A protein surface that mixes greasy side chains with charged ones and exposed backbone poses a double problem: a binder must cover the nonpolar parts while giving partners to the polar groups it shields from water. Here that surface belongs to a RES domain-containing protein from Gammaproteobacteria, and the binder is a nanobody. All structures and binding effects described are computed, not measured.

Target sequence: MTSFRLVDEDYLESAFSGDGARLYGGRWNTPGVAVIYTAQSLSLAQLELLVHLEADDVLRRHWRYFAVEVDSRAILVCESWADLPPDYAAWPAPASTRALGERWIAESVSVGLSVPSAVTPGEHNILLNPAHPGYAAAVVVGAPRPLRLDRRLVKG

Starting nanobody: QVQLVESGGGLVQAGGSLRLSCVVSGSISDLNIMGWYRQAPGKQRELVAAIYIQDFISYVDSVKGRFTISKDNAKKTVYLQMNSLKPEDTADYFCNLRDLLLKGRQVWGQGTQVTVSS

Modelled complex:
């Protein structure tokens, strides 16, 4: 399957290191572990970006996106493995989703984990574990492509 | 209680083949990971091959194209077919099972020795 990762072009070399999540944590990981966040669609990737940035920052940066090919057998649907925490979409990110992602990493359960988006109901993000022994066999990263963000998405 | 019993190790000349078997006793869930690890004298134990959930399979680079992991669910057995064996494949080989629904417990087999002579 194809998933998408959107980055500032200044960070292209580290786009698939998982260092951002390792340093700062994310909804599904505590600091200290590398996780790569991708979205099921490029439109979802843009929405996930927009909920975290000010309009001036979004418009000033030069965005790139990657199409990421992931072997579908290497992607576990979260709900097939564990009960989804009822507060998974809470803001700020709850301890429950971080604990579940930490277990997923610590047990090397799968290369990828499909988790529900807190931003768009019914859509999913694909987490990737770059330290998983099967990562290189399961994941093929495409060349970065420019993304021109439509100015109408950023008002104010 | 889950137990793993390996067999099929032995002495073989370089270029030869061996098939390792790992028989699982006890109850396991459908959400499990089974794999083969090896440990050469003076080295750390390394993963050789694993069958993950949904039958995703991975190999360490040094054995790709030569080794094949497979399973037979009816016999509750995991195999490692080792072809084109090299002296650097000499090690103790261990079967491992992780049952993801039984609270993440790992089970190891006793090991089977593989020795590849030149």
């Amino acid at each position: 399957m194809t998933s998408f990762r959107l980055v500032d072009e200044d960070y292209l070399e580290s786009a698939f290191s998982g260092d951002g999540a390792r340093l700062y944590g994310g909804r599904w990981n505590t600091p200290g572990v590398a996780v790569i966040y991708t979205a099921q669609s490029l439109s979802l990737a843009q929405l996930e970006l927009l909920v975290h940035l000010e309009a001036d920052d979004v418009l000033r940066r030069h965005w790139r996106y990657f199409a990421v090919e992931v072997d579908s057998r290497a992607i576990l649907v979260c709900e097939s493995w564990a009960d989804l925490p009822p507060d998974y979409a809470a803001w700020p990110a709850p301890a429950s989703t971080r604990a579940l992602g930490e277990r997923w990493i610590a047990e090397s359960v799968s290369v990828g984990l499909s988790v529900p988006s807190a931003v768009t109901p019914g859509e999913h993000n694909i987490l990737l574990n770059p330290a998983h022994p099967g990562y290189a066999a399961a994941v093929v990263v495409g060349a970065p492509r420019p993304l021109r963000l439509d100015r109408r998405l950023v008002k104010g | 209680q889950v137990q793993l019993v390996e067999s099929g190790g032995g002495l073989v000349q370089a270029g030869g083949s061996l098939r390792l078997s790992c028989v699982v006793s006890g109850s396991i869930s459908d959400l499990n990971i089974m794999g083969w690890y090896r440990q050469a004298p003076g080295k750390q134990r390394e993963l050789v091959a694993a069958i993950y959930i949904q039958d995703f399979i991975s190999y360490v680079d040094s054995v790709k194209g030569r080794f094949t992991i497979s399973k037979d669910n009816a016999k509750k057995t995991v195999y490692l077919q080792m072809n084109s064996l090299k002296p650097e494949d000499t090690a103790d080989y261990f079967c491992n099972l992780r049952d993801l629904l039984l609270k993440g417990r790992q089970v190891w087999g006793q090991g089977t020795q593989v020795t590849v002579s030149s």

Numbering runs sequentially along each chain, not by an antibody scheme. In the starting model, the binder's CDR2 lays Y52 against target H132, I53 against L76, and F56 across D71, R73, A74, G134, A137 and A138. Binder L31, L47 and L100 meet target W81, P133 and V109, respectively. Binder Q54 hydrogen-bonds to the target backbone at R73 and I75, and binder R98 does so at E107.

## Candidate 1: L31V, I53G, R98W

The binder is changed by L31V, I53G and R98W, and what follows for predicted binding is severe impairment. The original residues, spread over all three CDRs, meet target W81, L76 and the E107 backbone. The candidate cannot be placed reliably on the target. Lost nonpolar surface or a disrupted hydrogen bond could be responsible, but the changes cannot be separated.

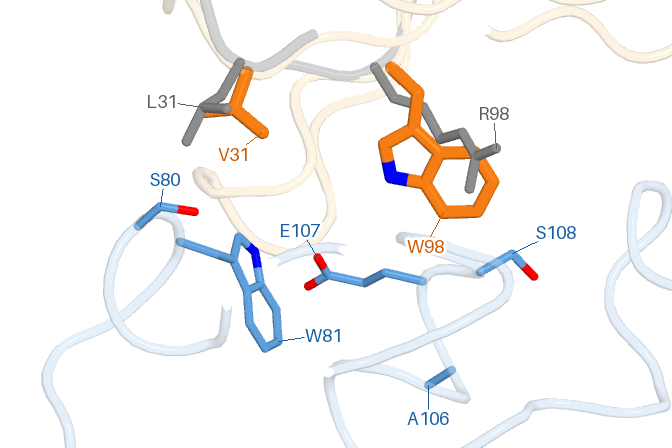
R98W and L31V are overlaid on the earlier pose near target W81 and E107, with old side chains gray, new ones orange and target residues blue. Only one of the repeated predictions is pictured each time, with dashes for its possible hydrogen bonds; the description keeps to bonds found in a majority of the models.

## Candidate 2: Y52G

The takeaway for Y52G is that predicted binding deteriorates sharply. The CDR2 tyrosine rests against target H132, and without it no dependable binding mode emerges. Glycine removes the ring and loosens the backbone, and either effect could matter.

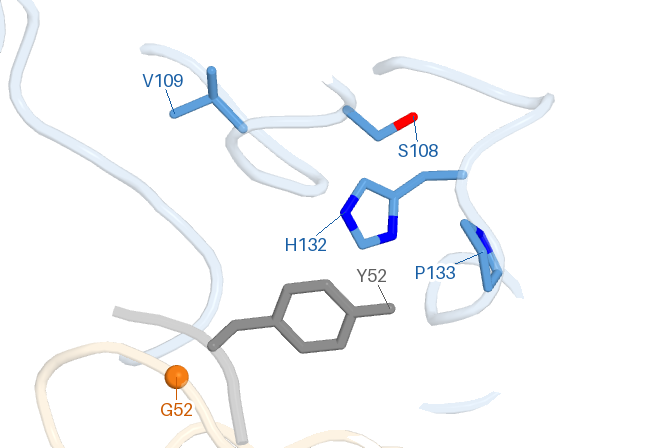
Y52G is overlaid on the earlier pose beside target H132 and P133.

## Candidate 3: Y52I

Y52I greatly weakens predicted binding. Isoleucine keeps a nonpolar side chain at the position facing target H132, yet the complex is again uncertain. Together with the glycine result, this suggests a need for tyrosine's flat ring or its reach.

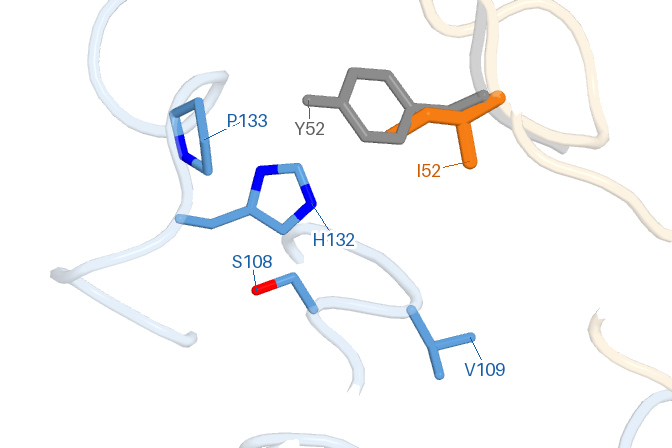
Y52I is overlaid on the earlier pose beside target H132 and P133.

## Candidate 4: L100K

Benchmarked against the incumbent, the L100K candidate ranks far lower for predicted binding. The CDR3 leucine makes a hydrophobic contact with target V109, whereas the lysine version has no trustworthy placement. The likely cost is stripping water from a charge beside a valine that cannot compensate.

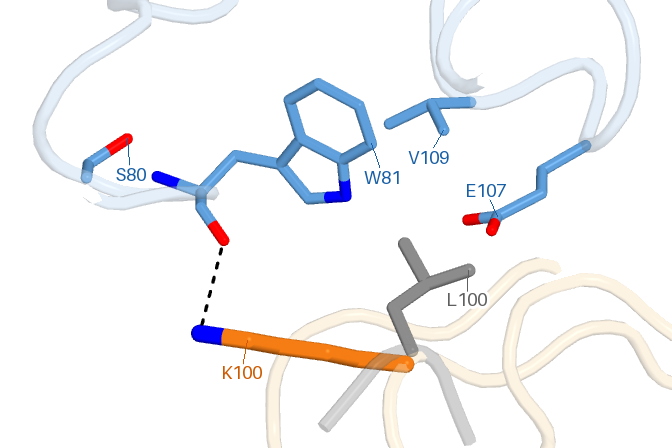
L100K is shown with target W81, E107 and V109.

## Candidate 5: L31Q, I33A, Y52V

The binder receives L31Q, I33A and Y52V, and a large predicted impairment follows. In the incumbent, L31 meets target W81, I33 grazes S108 and V109, and Y52 meets H132. No clear arrangement replaces these contacts. Losing the tyrosine may be explanation enough, so little can be concluded about the CDR1 changes.

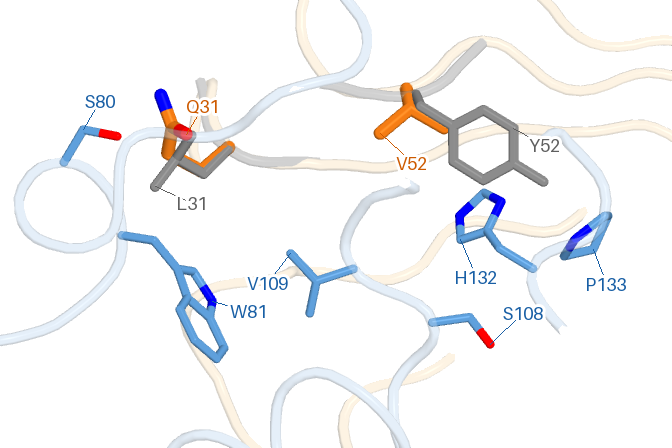
Y52V and L31Q are overlaid on the earlier pose near target H132 and W81.

## Candidate 6: R105Y

For R105Y, the takeaway is that predicted binding improves. Neither arginine nor tyrosine at this CDR3 position holds a lasting contact with the target, so any effect is probably indirect. Nearby, the binder's K103 now leans on the target's R103, which may reflect an adjustment of the loop. This candidate replaces the starting design as the incumbent.

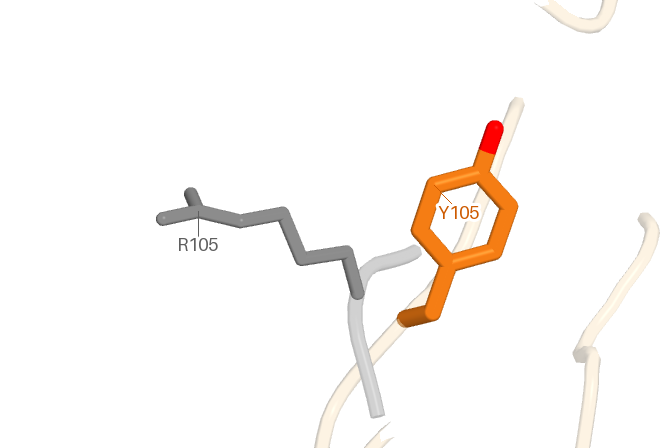
R105Y is shown with no target residue close enough to draw.

## Candidate 7: I53P

I53P weakens predicted binding. Isoleucine lies against target L76, whereas proline only brushes R73, and the nanobody shifts. Binder L31 leaves target W81, Y52 leaves H132, and Q54 loses its bond to the R73 backbone.

In exchange, binder Y37 and Y52 hydrogen-bond to the target backbone at E107 and V109, and L47 meets S108. These gains apparently do not repay the losses, and the incumbent stays.

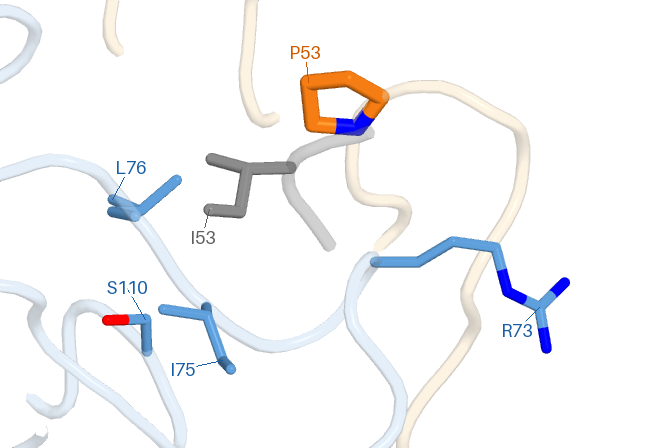
I53P is shown with target R73, I75 and L76.

## Candidate 8: D30S, S58V, R98K

Set against the incumbent, the candidate with D30S, S58V and R98K ranks higher for predicted binding. Serine 58 in CDR2 only skims target P133 and G134, while valine settles against them, a plausible match for a loop with little side-chain polarity. Binder K98 preserves the bond to the E107 backbone, and position 30 has no persistent contact either way.

Elsewhere, binder I33 gains a firmer contact with target V109, and F56 loses A137. This comparison alone credits no single change, and all three are carried forward.

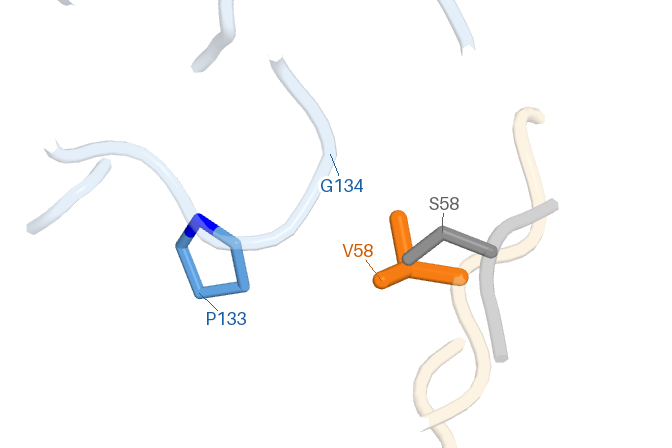
S58V is shown with target P133 and G134.

## Candidate 9: L100D

The binder is changed by L100D, and the predicted consequence is severe impairment. In the incumbent, L100 touches target V109 while its backbone hydrogen-bonds to target W81 and R103. Aspartate leaves the complex unresolved. Since both signs of charge fare badly here, the position probably needs a nonpolar side chain.

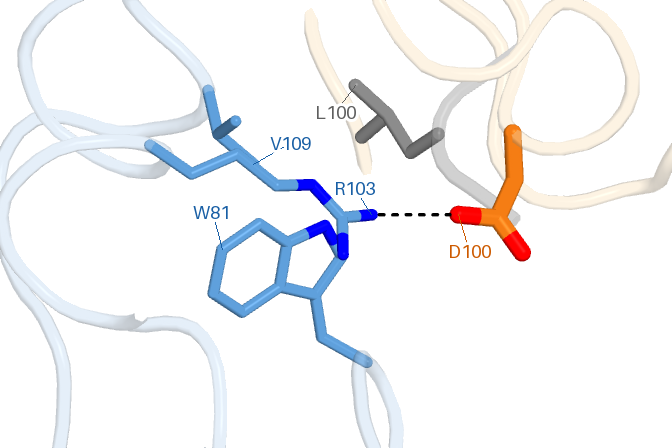
L100D is shown with target W81, R103 and V109.

## Candidate 10: V58S

The takeaway for V58S is a steep deterioration in predicted binding. Removing valine's contact with target P133 and G134 leaves no reliable docking. This reversal isolates position 58 and supports a role for valine in the gain of candidate 8. Earlier designs do dock with serine, however, so the size of the penalty may depend on the accompanying S30 and K98.

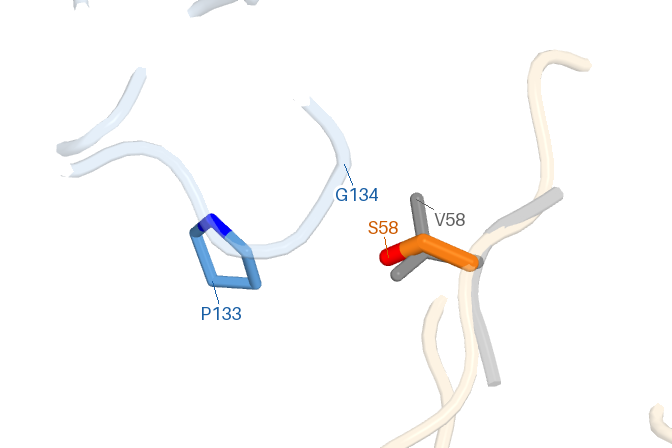
V58S is shown with target P133 and G134.

## Candidate 11: K98G

K98G strongly weakens predicted binding. Lysine in CDR3, like arginine before it, reaches the backbone of target E107 with a hydrogen bond. Glycine has no side chain to do so, and the modelled placement becomes uncertain. A long, flexible donor appears to suit this position.

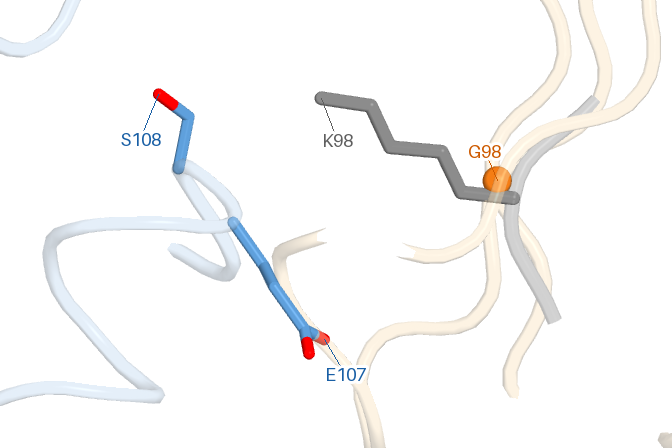
K98G is overlaid on the earlier pose near target E107 and S108.

## Candidate 12: F56L, L101Y, G104Y

Compared with the incumbent, the candidate with F56L, L101Y and G104Y ranks far lower for predicted binding. Beforehand, binder F56 spans the target patch around A74 and G134, L101 meets W81, and the G104 backbone bonds to E107. Afterward, no convincing complex forms. Leucine may underfill the patch, or the tyrosines may crowd CDR3.

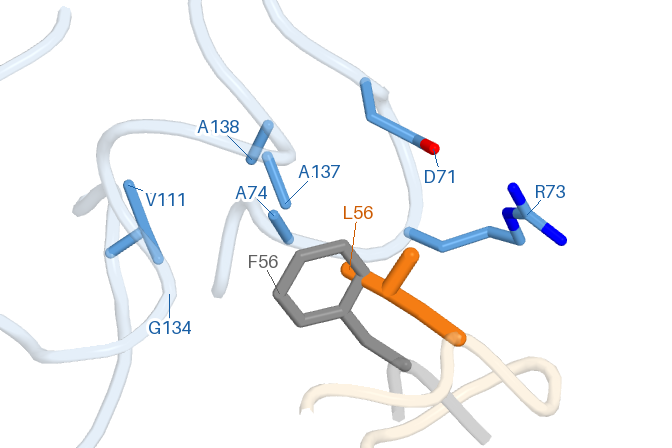
F56L is shown with target D71, R73, A74, G134 and A138.

## Candidate 13: I53D, F56L, K98N

The binder takes on I53D, F56L and K98N, and what follows is a large predicted loss, with no secure placement. Aspartate brings charge to the position facing target L76, leucine removes the ring lying across A74 and G134, and asparagine may be too short to reach the E107 backbone. Any of these could contribute.

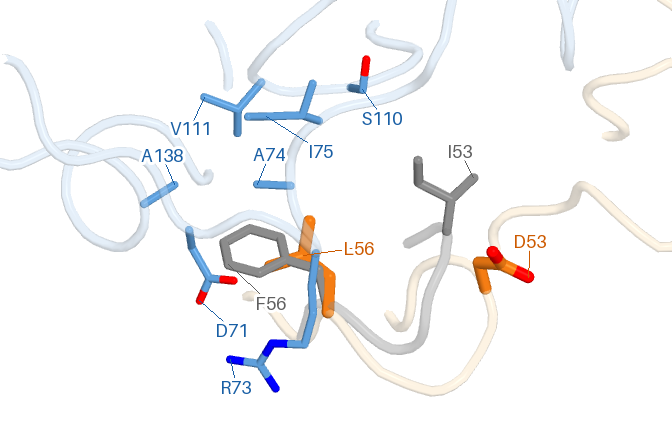
F56L and I53D are overlaid on the earlier pose near target R73, A74 and I75.

## Candidate 14: L102R

With L102R, the takeaway is improved predicted binding. The CDR3 leucine only grazes target R103, and arginine keeps no regular target contact, while binder F56 regains target A137. A charged residue may suit a largely exposed position better, but the contacts do not establish the cause. This candidate becomes the incumbent.

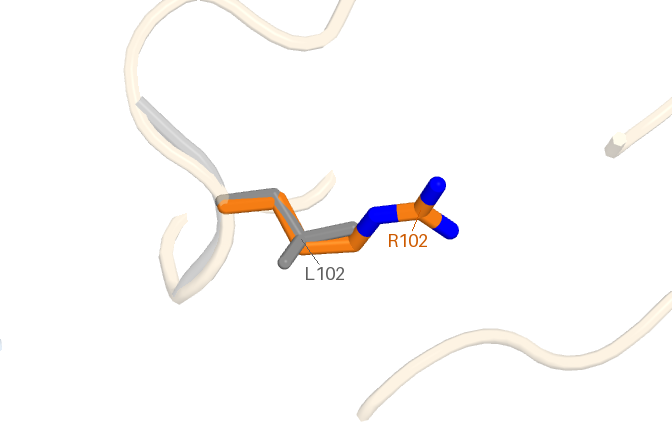
L102R is shown with no target residue near enough to draw.

## Candidate 15: I53D

I53D on its own greatly weakens predicted binding. The hydrophobic pairing with target L76 gives way to an ill-defined complex, so this change could suffice to explain candidate 13. Glycine, proline and aspartate all appear here in poorer candidates, consistent with a need for isoleucine's nonpolar bulk.

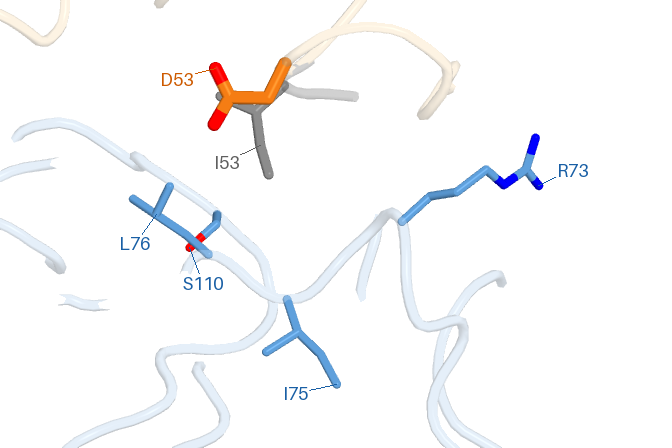
I53D is overlaid on the earlier pose near target R73, I75 and L76.

## Candidate 16: F56L, K98N, L100Y

Benchmarked against the incumbent, the candidate with F56L, K98N and L100Y ranks far lower for predicted binding. The original residues engage the target's A74 patch, E107 backbone and V109, and their replacements yield no credible arrangement. F56L occurs only in combinations, so its own cost remains unknown.

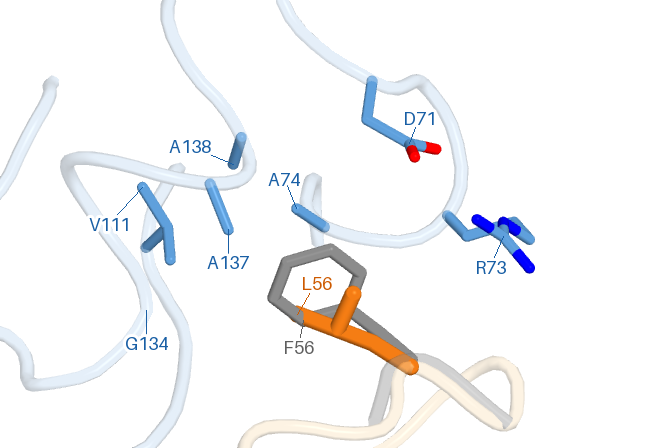
F56L is overlaid on the earlier pose near target R73, A74, G134 and A138.

## What the site favors

The best design is candidate 14, which carries D30S, S58V, R98K, L102R and R105Y. It ranks far above the start for predicted binding, and its interface is modelled with confidence.

Final sequence: QVQLVESGGGLVQAGGSLRLSCVVSGSISSLNIMGWYRQAPGKQRELVAAIYIQDFIVYVDSVKGRFTISKDNAKKTVYLQMNSLKPEDTADYFCNLKDLLRKGYQVWGQGTQVTVSS

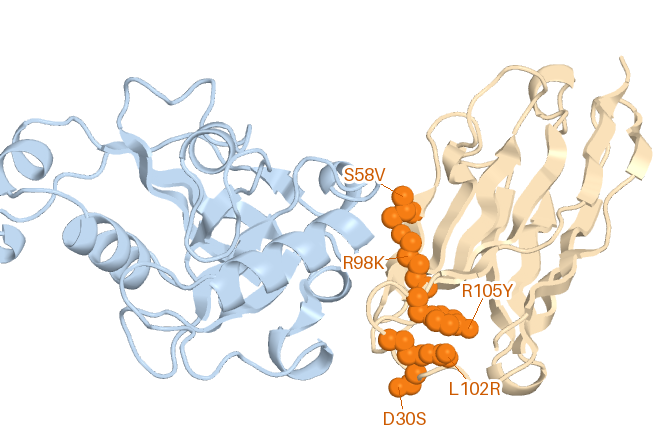
The final complex shows the target in pale blue and the binder in pale orange, with side chains that differ from the start as orange spheres.

The predictions favor nonpolar contacts supported by hydrogen bonds to the target backbone. Single changes make the clearest case for binder tyrosine 52 against target H132, isoleucine 53 against L76, valine 58 against P133 and G134, leucine 100 against V109, and a long donor such as lysine at 98 for the E107 backbone.

The model also supports keeping binder F56 across the A74 and G134 patch, L31 and L101 on target W81, and Q54 bonded to the target backbone at S72, R73 and I75, though none is tested alone. Binder positions 102 and 105 lie outside the steady interface, where arginine and tyrosine, respectively, are favored for unclear reasons.

The predictions argue against either charge at binder position 100, aspartate or proline at 53, a return to serine at 58, and removal of the ring at 52 or the side chain at 98.